Interviewer: The target is the copper chaperone PCu(A)C from Steroidobacter denitrificans.

Target sequence: MPGCHAGYDDETRILNPRTTATPPDTVVAAAYMDIVSAHGDRLTGASTPAAERVEIHDSRLHNGVARMRPVQDVELASGRRFVFEPGGMHFMIVGLKQPLAANTRIPFILHFEHAGDISVELVVSAAGAGAVPHTHGDSHSPSAGHSH

Starting nanobody, numbered sequentially along the chain: QVQLVESGGGSVQAGGSLRLSCAASGSISSFKAVGWFRQAPGKEREGVAALLTVAGKTYYADSVKGRFTVSLDNAKNTVYLQMNSLKPEDTALYYCAAVEANVFNGMRPDSYQYWGQGTQVTVSA

Here is the predicted structure of the unmutated complex.
């Protein structure tokens, strides 16, 4: 019988996983990426050995005011590009064990209901190369990304 | 260039134990993850256990949790799979594998770039 394996497939793609370098004594950082689930999935969380925890937050504008709301799970519609970006939905890395240094990479684990755990590396770019850490750069993140 | 060689397979009665070893020609700690997979006749290769070398996190298939333990001995450049309380359903060809890529699921075979030839484990009732 011909095999029934799915060969290598791109069932869950993670694009441009990134964060920015942090000043000394900073214990939080934001992280961003795009996610495509070919058949649909639920992102139930994330983790990194570089920090105590990772939270998912939504910074969508509400009545003209940016609000940061914690999110438990993210529904990923089949085949749609889900965007985590400044001023929208993003990962908040909380309790950094040490500051993030530019031009390094840190391990990051995404927890999916169907795909399981997917490991990536966040590219740490120099500050000012994009969105700043959430505590400093709120005025520079007007993007309105969201998902279901 | 990189070679993985499994050893320690064999036949054992149900309830017994075996320890599989995986020796690498290069430094095992330079990979992003190392894992054990198994394939029974007529079935697809499945993840048994994985160890993320940087994060230090381990994963196990539900069918082996509490019975199998994956570990890394950096001094011997060897990955082990300790298999206790073996059952006939554990009968399979067991493979050691390693991940080089930066994006991977440690329990999926298609995330792995390097594979050993496998060692047979047979568990009789």
């Amino acid at each position: 019988m011909p095999g029934c394996h799915a060969g290598y497939d791109d069932e869950t793609r993670i694009l441009n996983p990134r964060t920015t370098a942090t000043p000394p004594d900073t214990v939080v950082a934001a992280a961003y990426m795009d996610i495509v689930s070919a058949h649909g999935d639920r992102l139930t969380g994330a983790s990194t050995p570089a920090a105590e925890r990772v939270e998912i937050h939504d910074s969508r504008l509400h009545n003209g005011v940016a609000r940061m709301r914690p999110v438990q799970d993210v529904e990923l519609a089949s085949g749609r590009r889900f965007v985590f970006e400044p001023g929208g939905m993003h990962f908040m890395i909380v309790g950094l064990k040490q500051p993030l240094a530019a031009n390094t990479r840190i391990p990051f684990i995404l927890h999916f209901e169907h795909a399981g755990d997917i490991s990536v590396e966040l590219v740490v770019s120099a500050a000012g190369a994009g969105a700043v850490p959430h505590t400093h750069g709120d005025s520079h993140s007007p993007s309105a990304g969201h998902s279901h | 260039q990189v070679q993985l060689v499994e050893s320690g397979g064999g036949s054992v009665q149900a309830g017994g134990s075996l320890r599989l070893s995986c020796a690498a020609s290069g430094s095992i700690s330079s990979f992003k993850a190392v894992g054990w997979f198994r394939q029974a006749p007529g079935k697809e290769r499945e993840g048994v256990a994985a160890l993320l070398t940087v994060a230090g996190k381990t994963y196990y298939a539900d069918s082996v949790k509490g019975r199998f333990t994956v570990s890394l001995d950096n001094a011997k450049n060897t990955v082990y799979l300790q298999m206790n309380s073996l059952k006939p359903e554990d009968t399979a060809l067991y493979y050691c594998a390693a991940v080089e890529a930066n994006v991977f699921n440690g329990m999926r075979p298609d995330s792995y770039q390097y594979w050993g030839q496998g060692t047979q484990v047979t568990v009789s009732a």

Designer: All structures here are modelled, and the effects on binding are computed from them, not measured.

Interviewer: The first candidate is N102→S, in the binder's CDR3. How does it fare?

Designer: It is predicted to be beneficial. The asparagine only grazes the target's R105, S119, V120 and E121, whereas serine settles against E121. The shorter side chain may fit more easily beside that strand. This candidate becomes the incumbent, the design on which further edits are made.

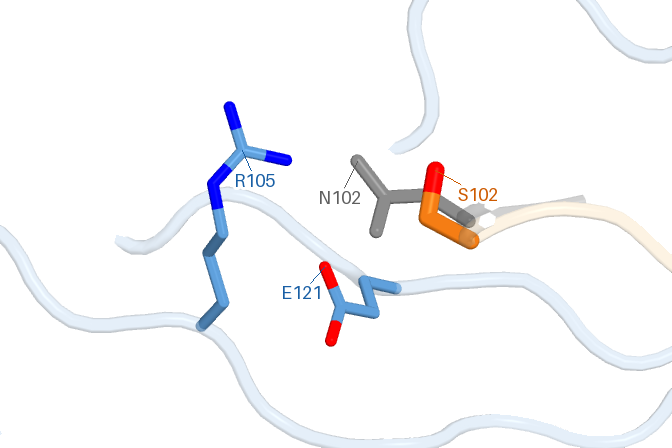
N102→S with target R105 and E121, showing the old side chain in gray, the new one in orange and target residues in blue. Each close-up shows one of several predicted models, with close polar atoms joined by dashes; the text counts only contacts that most of the models share.

Interviewer: What about V103→R, next door?

Designer: That is predicted to weaken binding greatly, so valine stays. It rests against the target's V120, and with arginine there is no reliable model of the complex. A long, charged side chain probably suits this small hydrophobic contact poorly.

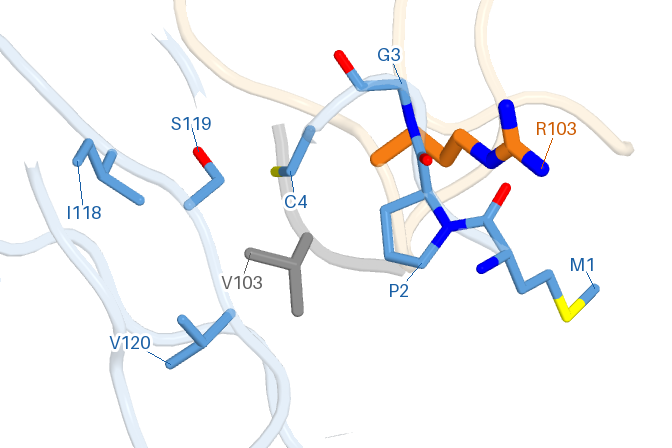
V103→R overlaid on the earlier pose, with target residues including I118, S119 and V120.

Interviewer: And A101→L + R108→M, both in CDR3?

Designer: The pair is predicted to be strongly deleterious and is dropped. Neither original residue holds a steady target contact in the incumbent, although R108 forms salt bridges with the target's D9 and E11 in the starting design. The candidate's placement is uncertain, so the contacts don't explain the loss, and neither edit can be singled out.

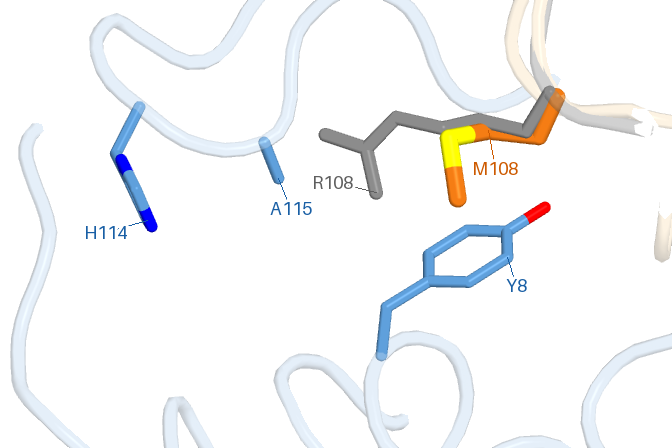
R108→M overlaid on the earlier pose, with target Y8, H114 and A115.

Interviewer: How does R108→L + S111→N compare, in the same loop?

Designer: It is also predicted to be very harmful, and the incumbent stands. The binder's S111 only brushes the target's Y8, and the candidate has no dependable pose. Both paired candidates remove R108, which casts suspicion on that change without isolating it.

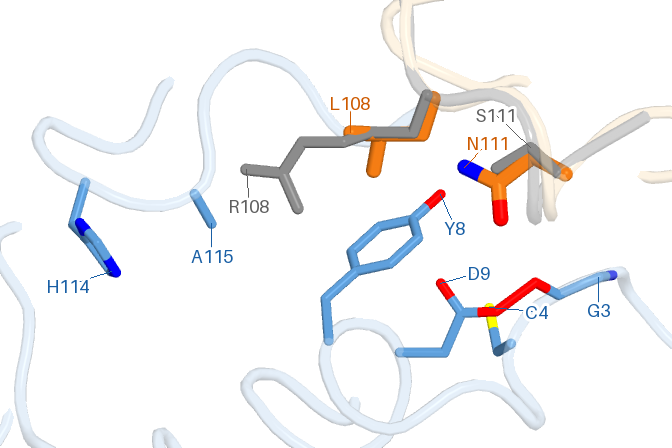
R108→L + S111→N overlaid on the earlier pose, with target residues including Y8, D9 and H114.

Interviewer: What does D110→S do, also in CDR3?

Designer: It is predicted to strengthen binding. The aspartate sits near the target's D9, putting two negative charges close together. Serine makes no lasting contact, and the binder shifts its position. The gain plausibly comes from relieving repulsion, and S110 is carried forward.

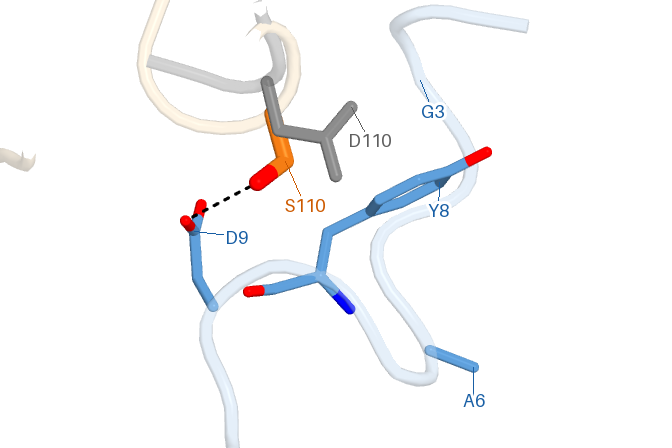
D110→S with target G3, A6, Y8 and D9.

Interviewer: Over in CDR1, what happens with K32→N?

Designer: Binding is predicted to weaken sharply. Lysine forms a salt bridge with the target's E121, which the shorter, uncharged asparagine hardly reaches. The binder's V54 gains packing against the target's P107, but that evidently does not compensate. K32 stays.

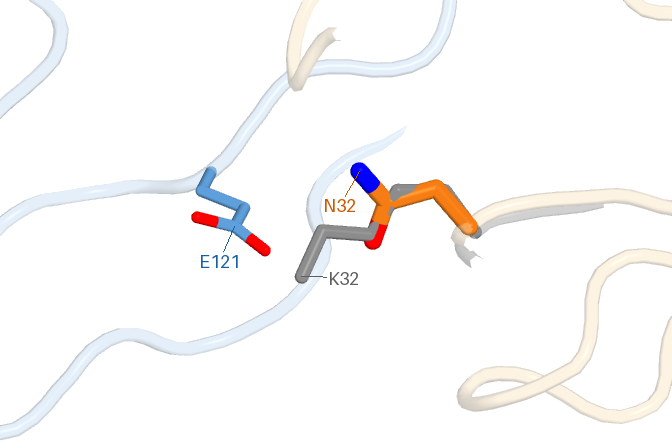
K32→N with target E121.

Interviewer: And N105→Y, back in the binder's CDR3?

Designer: It is predicted to be highly deleterious, so it is set aside. Asparagine hydrogen-bonds to the backbone of the target's A115, in a loop, while the tyrosine candidate cannot be placed with confidence. A bulky ring probably cannot reproduce the geometry of that compact amide.

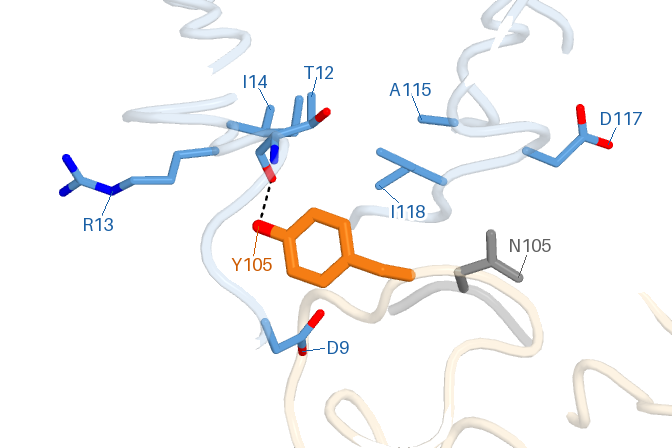
N105→Y with target residues including D9, A115, D117 and I118.

Interviewer: What is the outcome for L52→Q, in CDR2?

Designer: This edit is predicted to weaken binding severely. Leucine lies against I109 on a target strand, and glutamine leaves the pose unresolved. The two are broadly similar in size, so the likely problem is offering a polar amide to a hydrophobic partner. Leucine is retained.

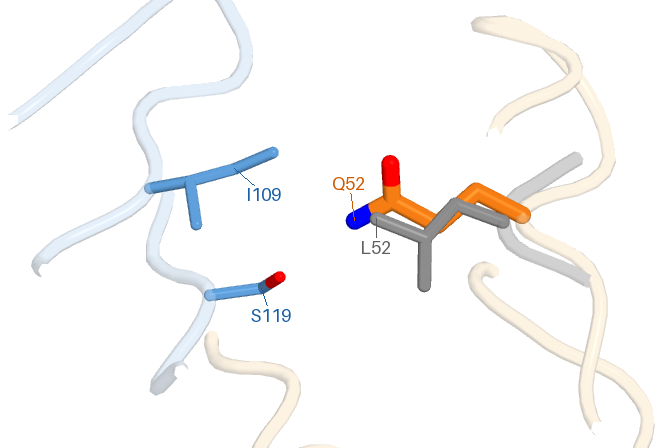
L52→Q overlaid on the earlier pose, with target I109 and S119.

Interviewer: How about R108→G on its own, in CDR3?

Designer: It is predicted to be very harmful, so R108 remains. In this incumbent the arginine only skims the target's Y8, H114 and A115, yet glycine yields no trustworthy pose. Such light contacts don't explain so large an effect. Positive charge near the target's acidic D9 and E11 may matter, which would fit the methionine and leucine candidates too.

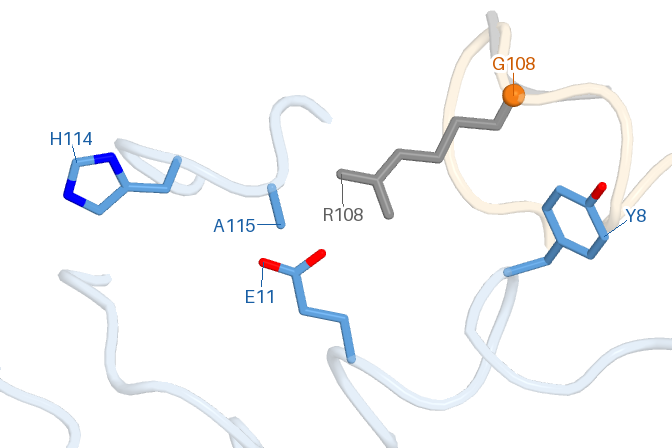
R108→G overlaid on the earlier pose, with target Y8, E11, H114 and A115.

Interviewer: What comes of V54→F, in CDR2?

Designer: It is predicted to be helpful. Valine scarcely reaches the target's P107, whereas phenylalanine packs against P49, P107 and I109. Those residues offer a nonpolar surface, and the larger ring appears to cover more of it. F54 joins S102 and S110 in the incumbent.

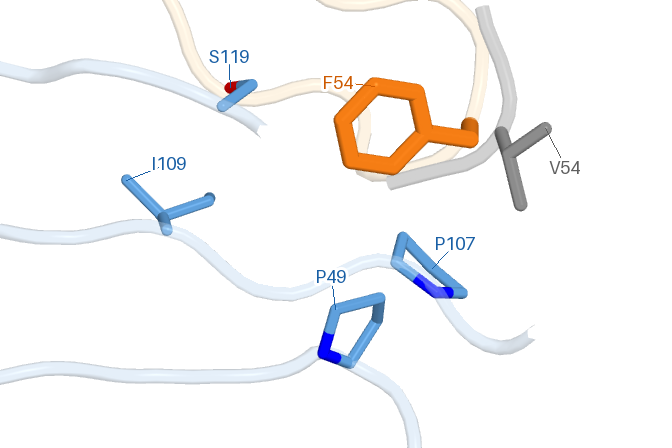
V54→F with target P49, P107, I109 and S119.

Interviewer: How does K32→N fare on this new incumbent?

Designer: Again it is predicted to be deleterious, though less severely. The salt bridge to the target's E121 once more gives way to a glancing contact. The added packing from the binder's F54 may cushion the loss, but lysine is still preferred and is kept.

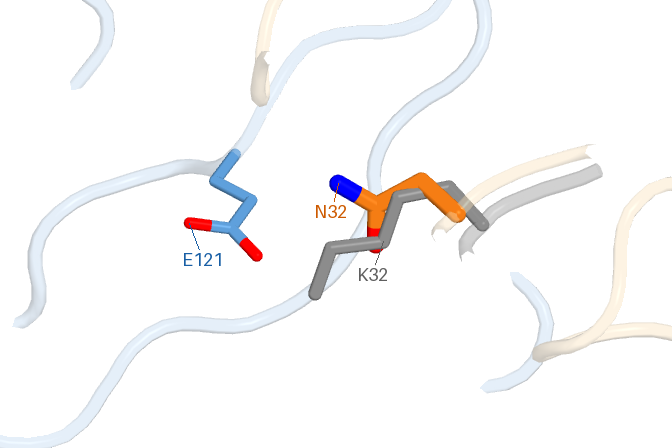
K32→N with target E121.

Interviewer: And L52→M, in CDR2?

Designer: That is predicted to weaken binding, and the incumbent is unchanged. Methionine meets the target's I109 just as leucine does, so the contacts alone don't account for the difference. Branched leucine may fit more snugly than a flexible, unbranched chain.

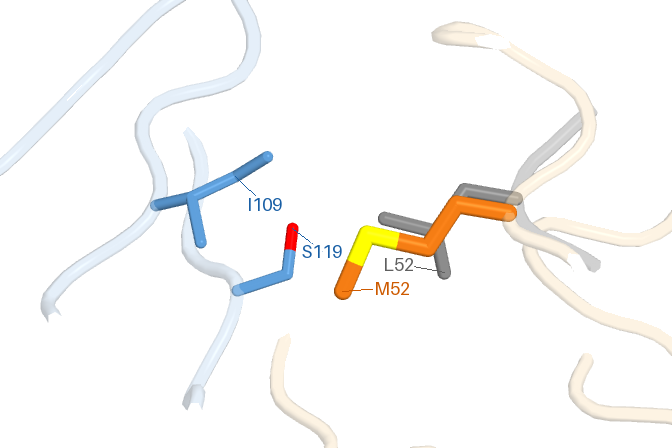
L52→M with target I109 and S119.

Interviewer: What about G106→I + S110→T, in CDR3?

Designer: Together they are predicted to be beneficial, and both are carried forward. Glycine barely meets the target's D117, while isoleucine packs against D117 and S119 and forms a backbone-to-backbone hydrogen bond with D117. The binder repositions, and its N105 gains packing on the target's I118. Glycine could make the same backbone bond, so isoleucine may help by holding the loop in a strand-like shape. Position 110 has no steady contact before or after, but this candidate cannot separate the two edits.

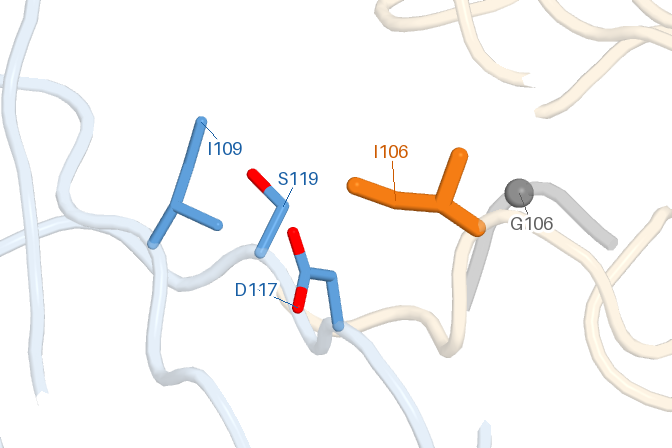
G106→I with target I109, D117 and S119.

Interviewer: Where does L52→Y, in CDR2, come out?

Designer: It is predicted to be strongly deleterious and is not kept. Leucine's packing on the target's I109 is lost, and tyrosine only grazes S119. The pose moves, and the binder's I106 loses its packing against the target's D117 and S119. The ring seems too large for this spot. Taken with glutamine and methionine, it suggests that both shape and hydrophobicity count here.

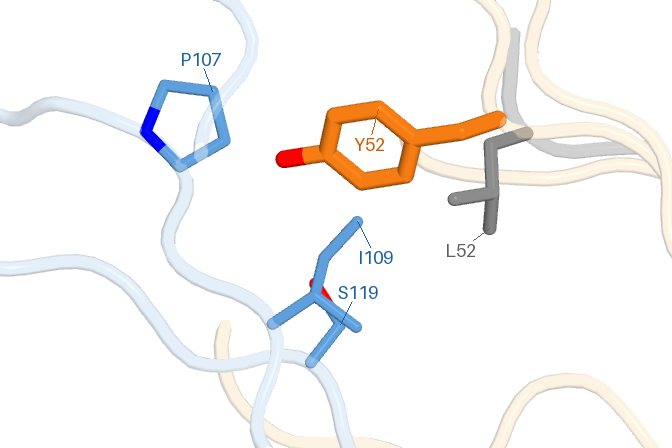
L52→Y with target P107, I109 and S119.

Interviewer: And S102→T + T110→S, in CDR3?

Designer: The combination is predicted to be neutral, so the incumbent stays. Threonine at 102 sits against the target's E121 as serine does, and position 110 goes from no steady contact to a faint touch on the target's P2. Either small hydroxyl side chain seems acceptable at both sites, although opposing effects could be cancelling.

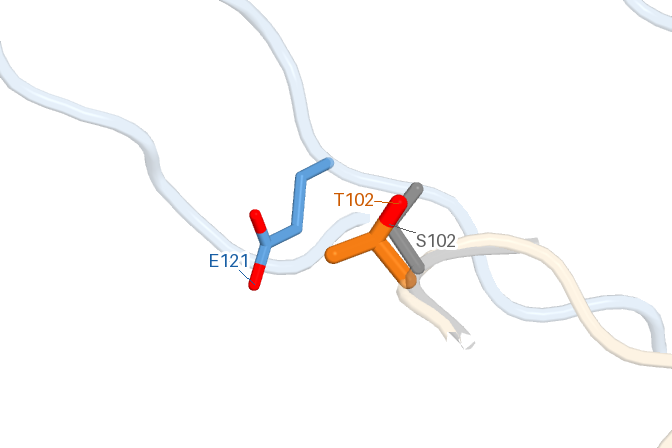
S102→T with target E121.

Interviewer: What does F104→S do, in the same loop?

Designer: It is predicted to weaken binding greatly, and phenylalanine is retained. F104 packs against the target's S119, and their backbones share a hydrogen bond. With serine, no convincing pose emerges. Serine has the same backbone groups, so the ring probably supplies packing that holds this stretch against the target strand.

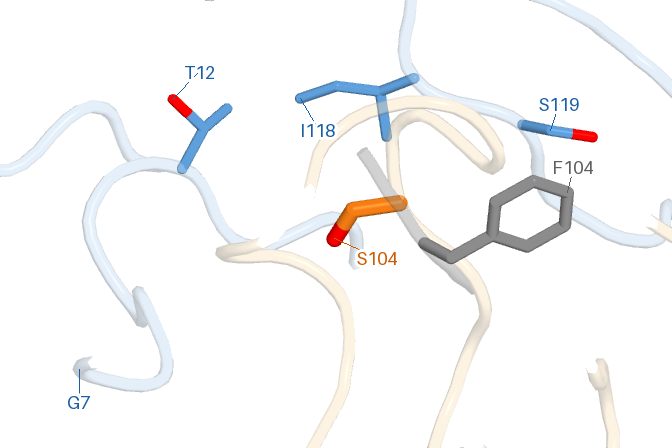
F104→S with target G7, T12, I118 and S119.

Interviewer: Which design is best overall?

Designer: The incumbent carrying V54→F + N102→S + G106→I + D110→T relative to the start. It is predicted to bind far better than the starting nanobody, and its interface is modelled with confidence.

Final sequence: QVQLVESGGGSVQAGGSLRLSCAASGSISSFKAVGWFRQAPGKEREGVAALLTFAGKTYYADSVKGRFTVSLDNAKNTVYLQMNSLKPEDTALYYCAAVEASVFNIMRPTSYQYWGQGTQVTVSA

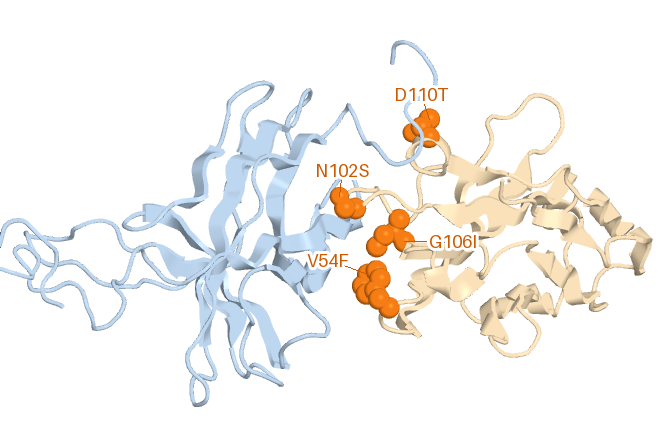
The whole final complex, with the target in pale blue, the binder in pale orange and side chains that differ from the start as orange spheres.

Interviewer: So what does this target want from a binder?

Designer: The predictions favor a CDR3 that runs along the target strand from D117 to E121, with backbone hydrogen bonds from the binder's F104 and I106. Along that loop they favor a small hydroxyl side chain at 102, a compact hydrophobic valine at 103, a phenyl ring at 104 and asparagine at 105, which in the final model hydrogen-bonds to the target's D9 and the backbone of A115. Isoleucine at 106 is supported as part of a pair of edits.

In CDR2 they favor nonpolar cover for the target's P49, P107 and I109, with leucine at 52 and phenylalanine at 54. The binder's A55 and Y59 also contact the target, at P49 and D117 respectively, but no candidate tests them. Around this core, the target's acidic residues are best met by the binder's K32 opposite E121, its R108 opposite D9, and a small, uncharged residue at 110.

The predictions disfavor a negative charge near the target's D9 and the loss of either of those positive charges. They also weigh against a polar, more flexible or bulkier replacement for the binder's L52, arginine at 103, serine in place of the ring at 104, and tyrosine at 105.